# Designing a minibinder for glycine cleavage system H protein

A phenylalanine on a strand of glycine cleavage system H protein marks this site, with valines and acidic residues nearby. The binder is a helical protein of 93 residues.

Target sequence: MSGLKFTEDHEWLSMESDEIGVVGITDYAQAQLGDLVFVELPEVGREVSQGEDIGVVESVKTASDIKSPVSGVVVAVNEALSDEPGKVNEDPTGEGWIYKISLSNASEVESLMDDAAYKALTGE

Starting binder: SRRAVRRRARRAEKAIEKAKAVRGKDEGRFRNILRILTFLLIRYIQAMGSKSRKLKRYKRNLEYIYENIQRIDDLDKVFEYLLEVFADLKRRN

The two are predicted to dock like this:
């Protein structure tokens, strides 16, 4: 699977392999939140369901839950965000990735928005 | 709420552990973590909702540290102060 998929809560998912997805927040989301000061990363090994709160991003003005786009088990987290949460603002779809998940239900990816649907959601 | 206060305390505690692990190894990372810890302590005080004069003074001092962390030379003294604030917040909890 290739290309980004999106949620209504402004998470993106990029499939690194058939089984492993990378998750972060969109460029739209980081712009709406402003400069992030704190990112709460999930624990590696945590099992989550699609749509479950898995982490937090917080700016001086607001906090937002990060929801998992798919069901699975967390296999990696971006430890750099513990020191440099601003990476999410600077490069939300690259260095600002937040965690990786081993999918327990690959069919859930098909339920996510493609780029065209997400652009329609954000008012492109 | 008591759940929000406990969550803020745990976040601050994790940041303290990370600061200890980085101290003396990478000054830039230490400074970044202390800035984050300062922010988390401000949020901890806000979650407590207390009108205590001492907590208001902590918040004012923490706001100064947060705004000025890039220009502060003695990061160990900052960290010691943050630890004192955290310990007092836990006692009041």
């Amino acid at each position: 699977m290739s290309g980004l998929k999106f949620t209504e809560d402004h998470e993106w998912l990029s499939m690194e392999s058939d089984e492993i997805g990378v998750v972060g927040i969109t460029d739209y989301a980081q712009a709406q939140l402003g400069d992030l000061v704190f990112v709460e990363l999930p624990e590696v090994g945590r099992e989550v369901s699609q749509g479950e709160d898995i982490g937090v991003v917080e700016s001086v003005k607001t906090a937002s839950d990060i929801k998992s786009p798919v069901s699975g088990v967390v296999v990696a987290v971006n430890e750099a965000l513990s020191d440099e949460p601003g990476k999410v603002n600077e490069d939300p779809t690259g260095e600002g990735w937040i965690y990786k998940i081993s999918l327990s239900n690959a069919s859930e990816v098909e339920s996510l928005m493609d780029d065209a649907a997400y652009k329609a959601l954000t008012g492109e | 709420s008591r759940r929000a206060v406990r969550r803020r305390a745990r976040r601050a505690e994790k940041a303290i552990e990370k600061a200890k692990a980085v101290r003396g190894k990478d000054e830039g990372r230490f400074r970044n973590i202390l800035r984050i810890l300062t922010f988390l302590l401000i949020r901890y005080i806000q979650a407590m909702g207390s009108k205590s004069r001492k907590l208001k003074r902590y918040k004012r001092n923490l706001e100064y540290i947060y705004e000025n962390i890039q220009r502060i030379d003695d990061l160990d003294k900052v960290f010691e102060y943050l630890l004192e604030v955290f310990a007092d917040l836990k006692r009041r909890n």

All structures and effects on binding are computed estimates, untested by experiment. Each variant is compared with the parent sequence, meaning the best design up to that point. Changes are always made in the binder.

## L82→A

Binder L82, in helix 4, has no steady contact with the target. What consequence does L82→A have for predicted binding?

Essentially none, so the parent sequence stays. Alanine makes no steady contact either, which suggests that this position lies outside the interface. Elsewhere, binder Y66 gains contact with target V60, while binder K14 loses its salt bridge to target E43.

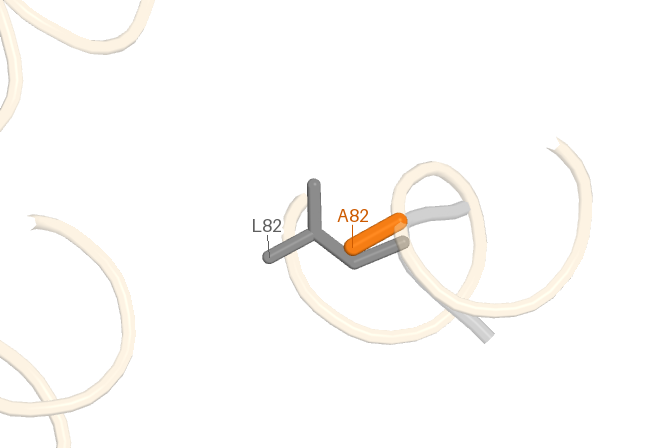
L82→A is shown with no target residue near enough to draw; close-ups color the old side chain gray, the new one orange and target residues blue. Each close-up shows one of several predicted models, with close polar atoms joined by dashes; the text goes by what most predictions agree on, which may be fewer bonds.

## N32→E

Binder N32, in helix 2, only grazes target D83 and E84. Is any binding penalty expected from N32→E?

Yes, a large one, and the change is dropped. The complex can no longer be modeled reliably. A negative charge beside these acidic residues would probably be repelled.

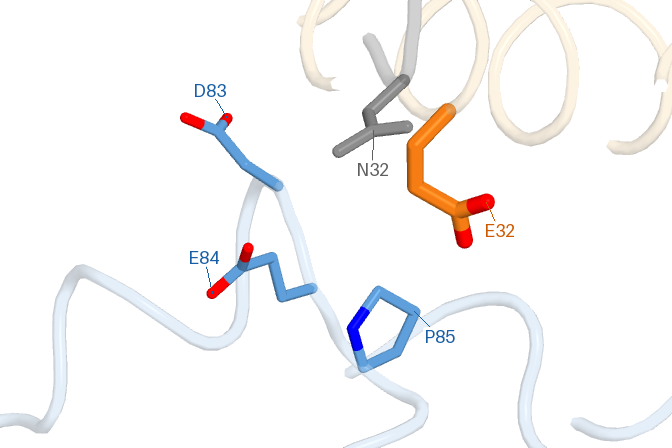
N32→E is shown with target D83, E84 and P85.

## R29→L

Binder R29, in helix 2, lies against target D83 and forms a salt bridge with it. What does R29→L do to the modeled strength of the complex?

It weakens it greatly, so arginine stays. No dependable binding arrangement emerges. Leucine cannot pair with a carboxylate, and the missing charge is the likely cause.

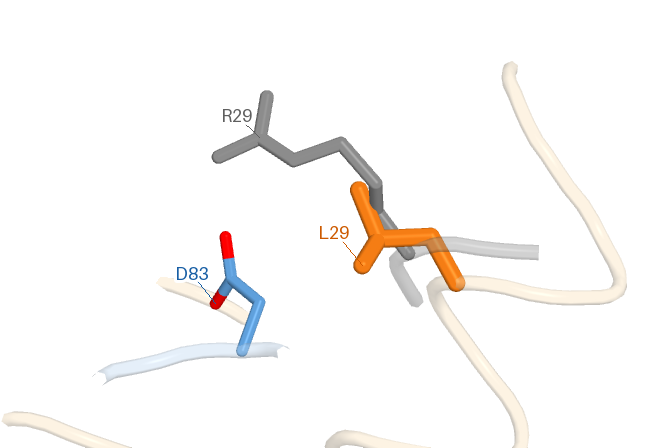
R29→L is shown with target D83.

## F39→M

Binder F39, in helix 2, nestles against target V37, F38, E58 and V60. After F39→M, does predicted binding go down?

Yes, sharply, and phenylalanine is retained. The variant's placement on the target is uncertain. Methionine is also hydrophobic, but its flexible chain probably cannot cover this patch as a broad, rigid ring does.

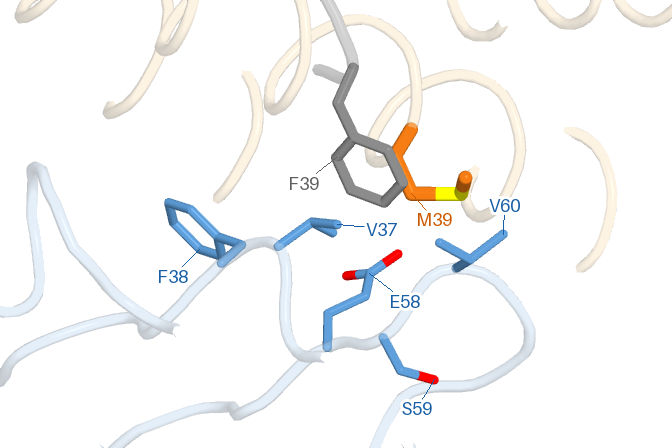
F39→M is shown with target V37, F38, E58, S59 and V60.

## R43→L

Binder R43, in helix 2, forms a salt bridge with target E58 and hydrogen bonds to the backbone of target S59 and V60. Is the R43→L variant predicted to be the better binder?

No, it is predicted to be far worse and is set aside. No trustworthy complex is found. Leucine offers neither charge nor side-chain hydrogen bonds, and this pocket seems to need a long polar group.

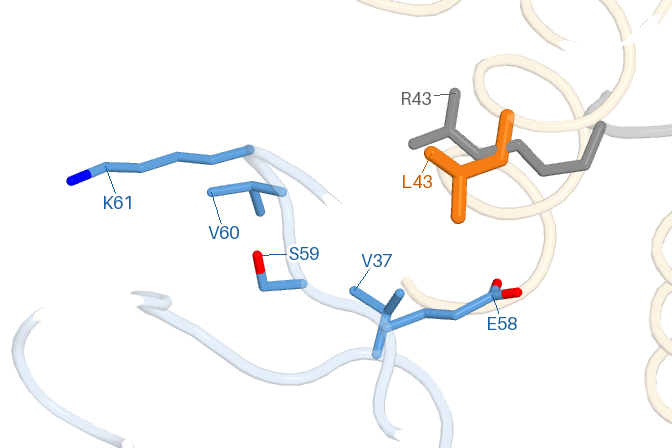
R43→L is shown with target V37, E58, S59, V60 and K61.

## I36→V

Binder I36, in helix 2, rests on target D83 and P85. Suppose someone claims that I36→V improves predicted binding: do you agree?

Disagree; predicted binding is weaker, and isoleucine stays. Valine only brushes target V37, F38, S82 and P85, although binder N32 now settles against target D83. Removing one carbon apparently loosens the fit.

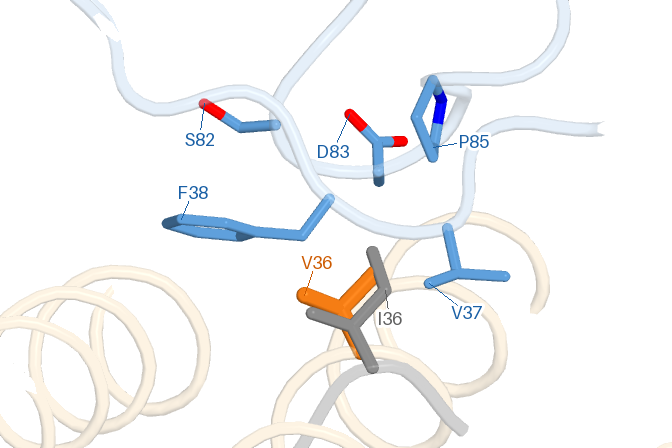
I36→V is shown with target V37, F38, S82, D83 and P85.

## L40→V

Binder L40, in helix 2, presses against target F38. What follows for modeled binding from L40→V?

It becomes much weaker, so the change is rejected. The variant has no well-defined position on the target. Valine is shorter and branches close to the backbone, which may suit both the helix and the contact with the ring less well.

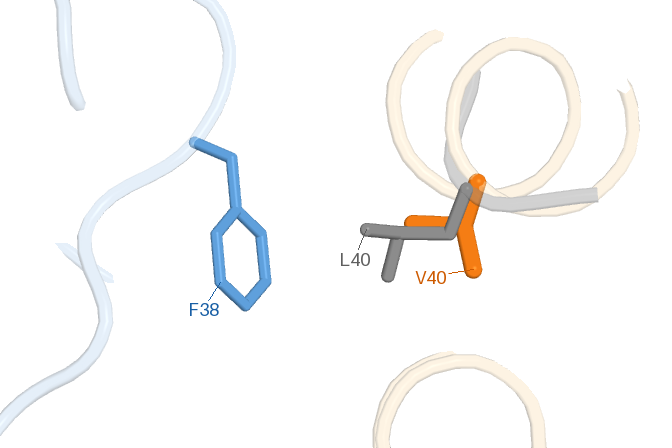
L40→V is shown with target F38.

## Y66→R

Binder Y66, in helix 3, leans on target V37. Does Y66→R carry a predicted binding penalty?

Yes, a heavy one, and it is not adopted. The modeled complex becomes unreliable. Although much of the site is acidic, this spot is nonpolar and probably accommodates a charge poorly.

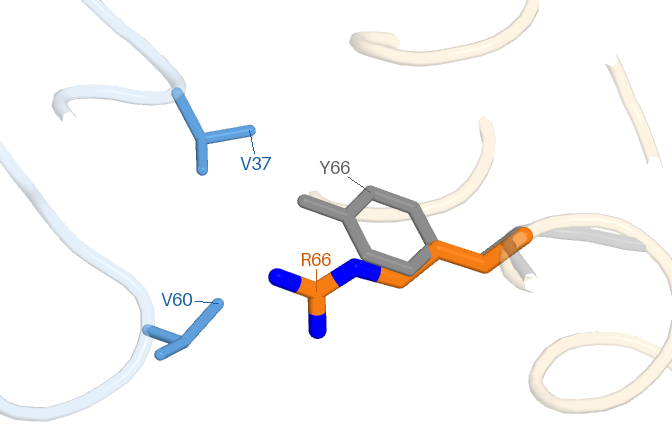
The Y66→R variant is laid onto the earlier design's pose, with target V37 and V60.

## R11→K

Binder R11, in helix 1, lies along target F38 and E40 and forms a salt bridge with E40. How does R11→K affect the computed strength of the complex?

It weakens it severely, and the parent sequence stands. No convincing binding arrangement remains. Lysine preserves the positive charge, so charge alone is evidently insufficient, but the contacts do not explain so large a loss.

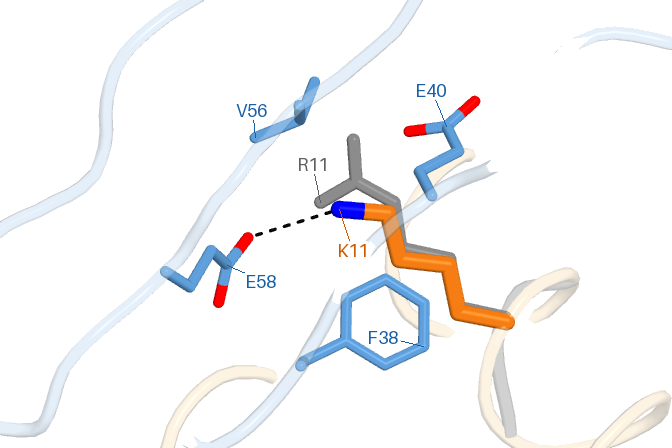
R11→K is shown with target F38, E40, V56 and E58.

## Y66→F

Binder Y66 still rests against target V37. If Y66→F removes its hydroxyl group, does predicted binding fall?

No, it rises, and this variant becomes the parent sequence. F66 contacts both V37 and V60 on the target. Together with the arginine result, this suggests that these valines prefer a wholly nonpolar neighbor.

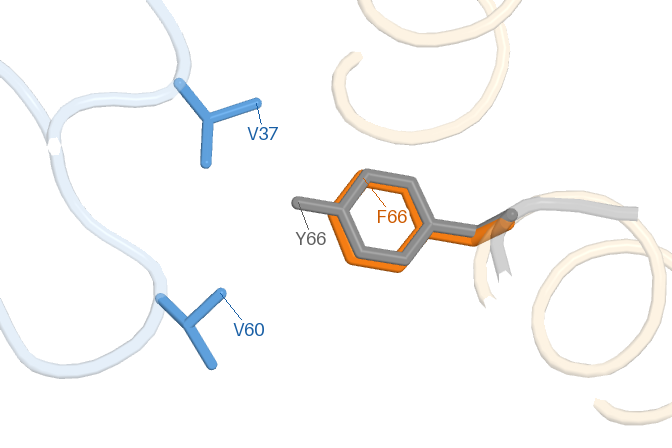
Y66→F is shown with target V37 and V60.

## R43→H

In the parent sequence, now carrying F66, binder R43 engages target E58 and the backbone of S59 and V60. Is R43→H expected to give the better binder?

No, a much poorer one, so arginine remains. The binder cannot be placed with any certainty. Histidine can form hydrogen bonds but is shorter and usually neutral. Like leucine, it probably lacks the reach and charge needed here.

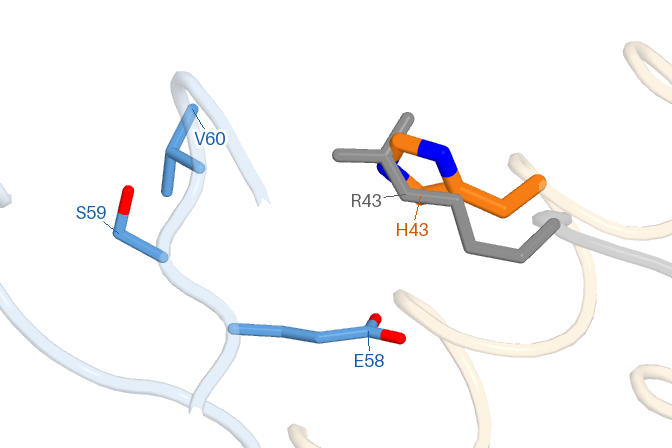
R43→H is shown with target E58, S59 and V60.

## N32→R

Binder N32 makes only glancing contact with target D83 and E84. Would you agree that N32→R binds better than the parent sequence in the models?

Agree; predicted binding improves, and R32 is carried forward with F66. Arginine lies against target D83 and E84, forms a salt bridge with D83 and hydrogen bonds to its backbone. The opposite outcomes for glutamate and arginine point to charge complementarity.

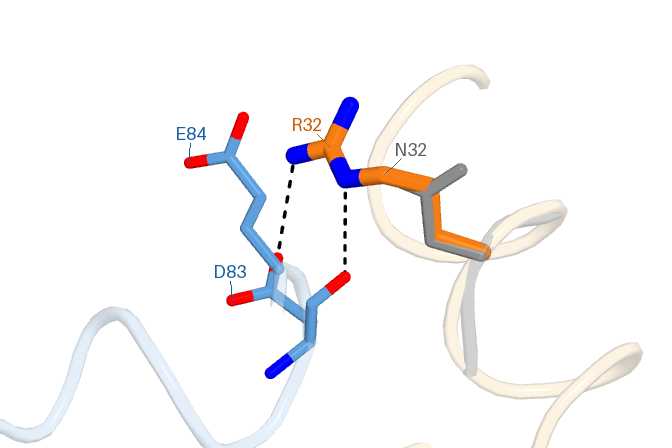
N32→R is shown with target D83 and E84.

## R11→V

Binder R11 touches target F38 and pairs with target E40. What is the consequence of R11→V for predicted binding?

Binding is predicted to strengthen, and V11 joins F66 and R32 in the parent sequence. Valine gives up the salt bridge but still contacts target F38 and E40. Salt bridges appear elsewhere, from binder R7 to target E58, binder R10 to target E40, and binder K18 to target E79.

A compact nonpolar side chain may suit the ring while leaving the acids to neighboring residues. Lysine, long and charged, would offer neither advantage.

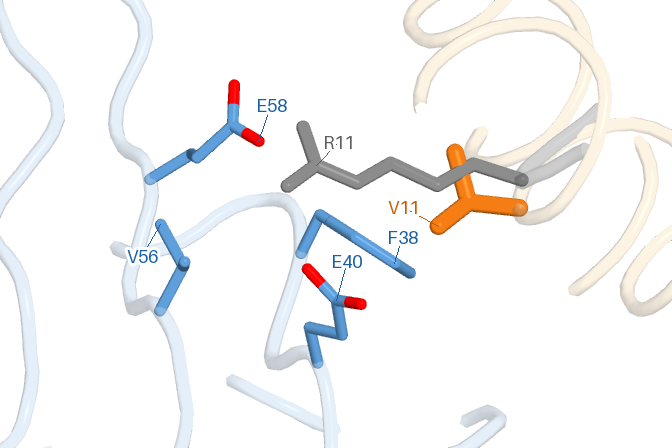
R11→V is shown with target F38, E40, V56 and E58.

## R8→A

Binder R8, in helix 1, forms a salt bridge with target E58. Is there a computed binding cost to R8→A?

Yes, a large one, so R8 is kept. Alanine has no steady target contact. Binder R7 loses a salt bridge to target E40, binder K14 switches from target E43 to E40, and binder F39 loses contact with target F38. R8 may therefore help hold the wider interface in position.

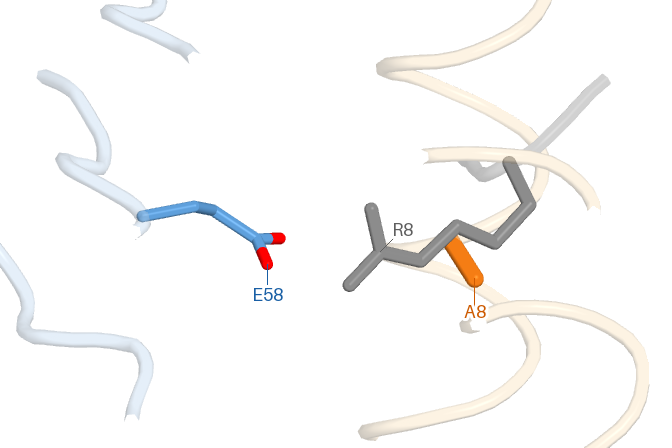
R8→A is shown with target E58.

## L40→I

Binder L40 sits against target F38. What does L40→I do to the predicted strength of the complex?

It weakens it greatly, and leucine stays. Isoleucine still touches target F38, so the contacts alone do not explain the drop. Both isoleucine and valine branch next to the backbone, suggesting that shape or helix preference matters beyond size.

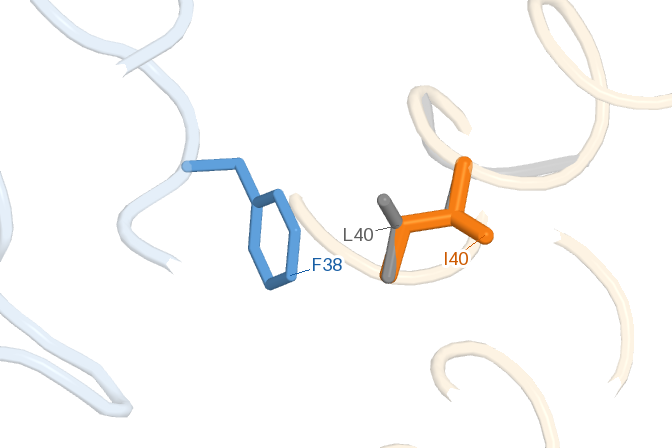
L40→I is shown with target F38.

## R35→I

Binder R35, in helix 2, just skims target V37. Does modeled binding decline after R35→I?

Yes, steeply, and the change is discarded. No reliable complex is obtained. So light a contact does not explain the loss, though arginine might support the helix or add general attraction to the acidic surface.

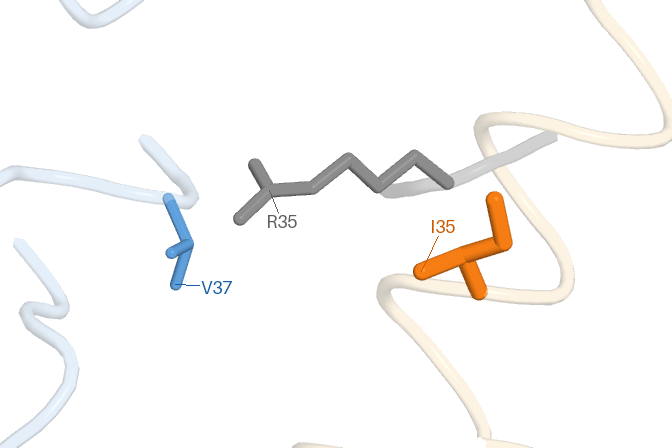
R35→I is shown with target V37.

## The resulting design

The best design carries R11→V/N32→R/Y66→F. It is predicted to bind far better than the starting binder, and its interface is modeled with confidence.

Final binder: SRRAVRRRARVAEKAIEKAKAVRGKDEGRFRRILRILTFLLIRYIQAMGSKSRKLKRYKRNLEYIFENIQRIDDLDKVFEYLLEVFADLKRRN

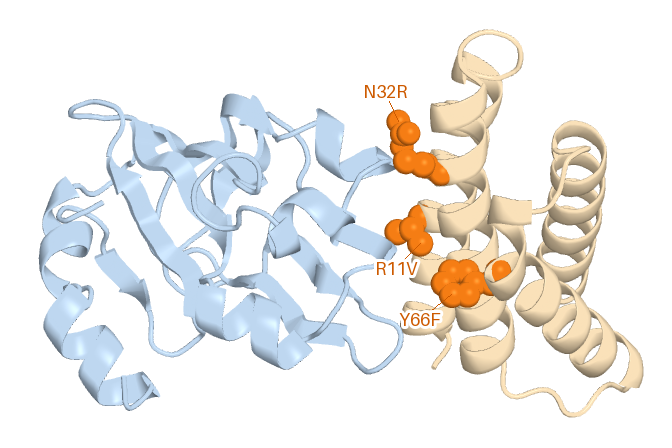
The whole final complex shows the target in pale blue and the binder in pale orange, with side chains that differ from the start as orange spheres.

## What this target wants from a binder

The predictions favor closely fitted nonpolar side chains over target V37, F38 and V60. On the binder, that means aromatic F39 and F66, leucine at 40 and compact valine at 11. Binder I36 supplies the bulk needed against target D83 and P85.

Around this center, the predictions favor positive charge. Binder R8 and R43 pair with target E58, with R43 also reaching the loop backbone, while binder R29 and R32 engage target D83. Binder R7, R10, K14 and K18 add modeled salt bridges, though none is tested by a change of its own.

The models argue against an acid at binder position 32, a charge at 66, lysine at 11, and replacing the arginines at 8, 29, 35 or 43 with the shorter residues tried. They also disfavor seemingly conservative swaps at 36, 39 and 40, where exact shape appears to matter as well as hydrophobicity.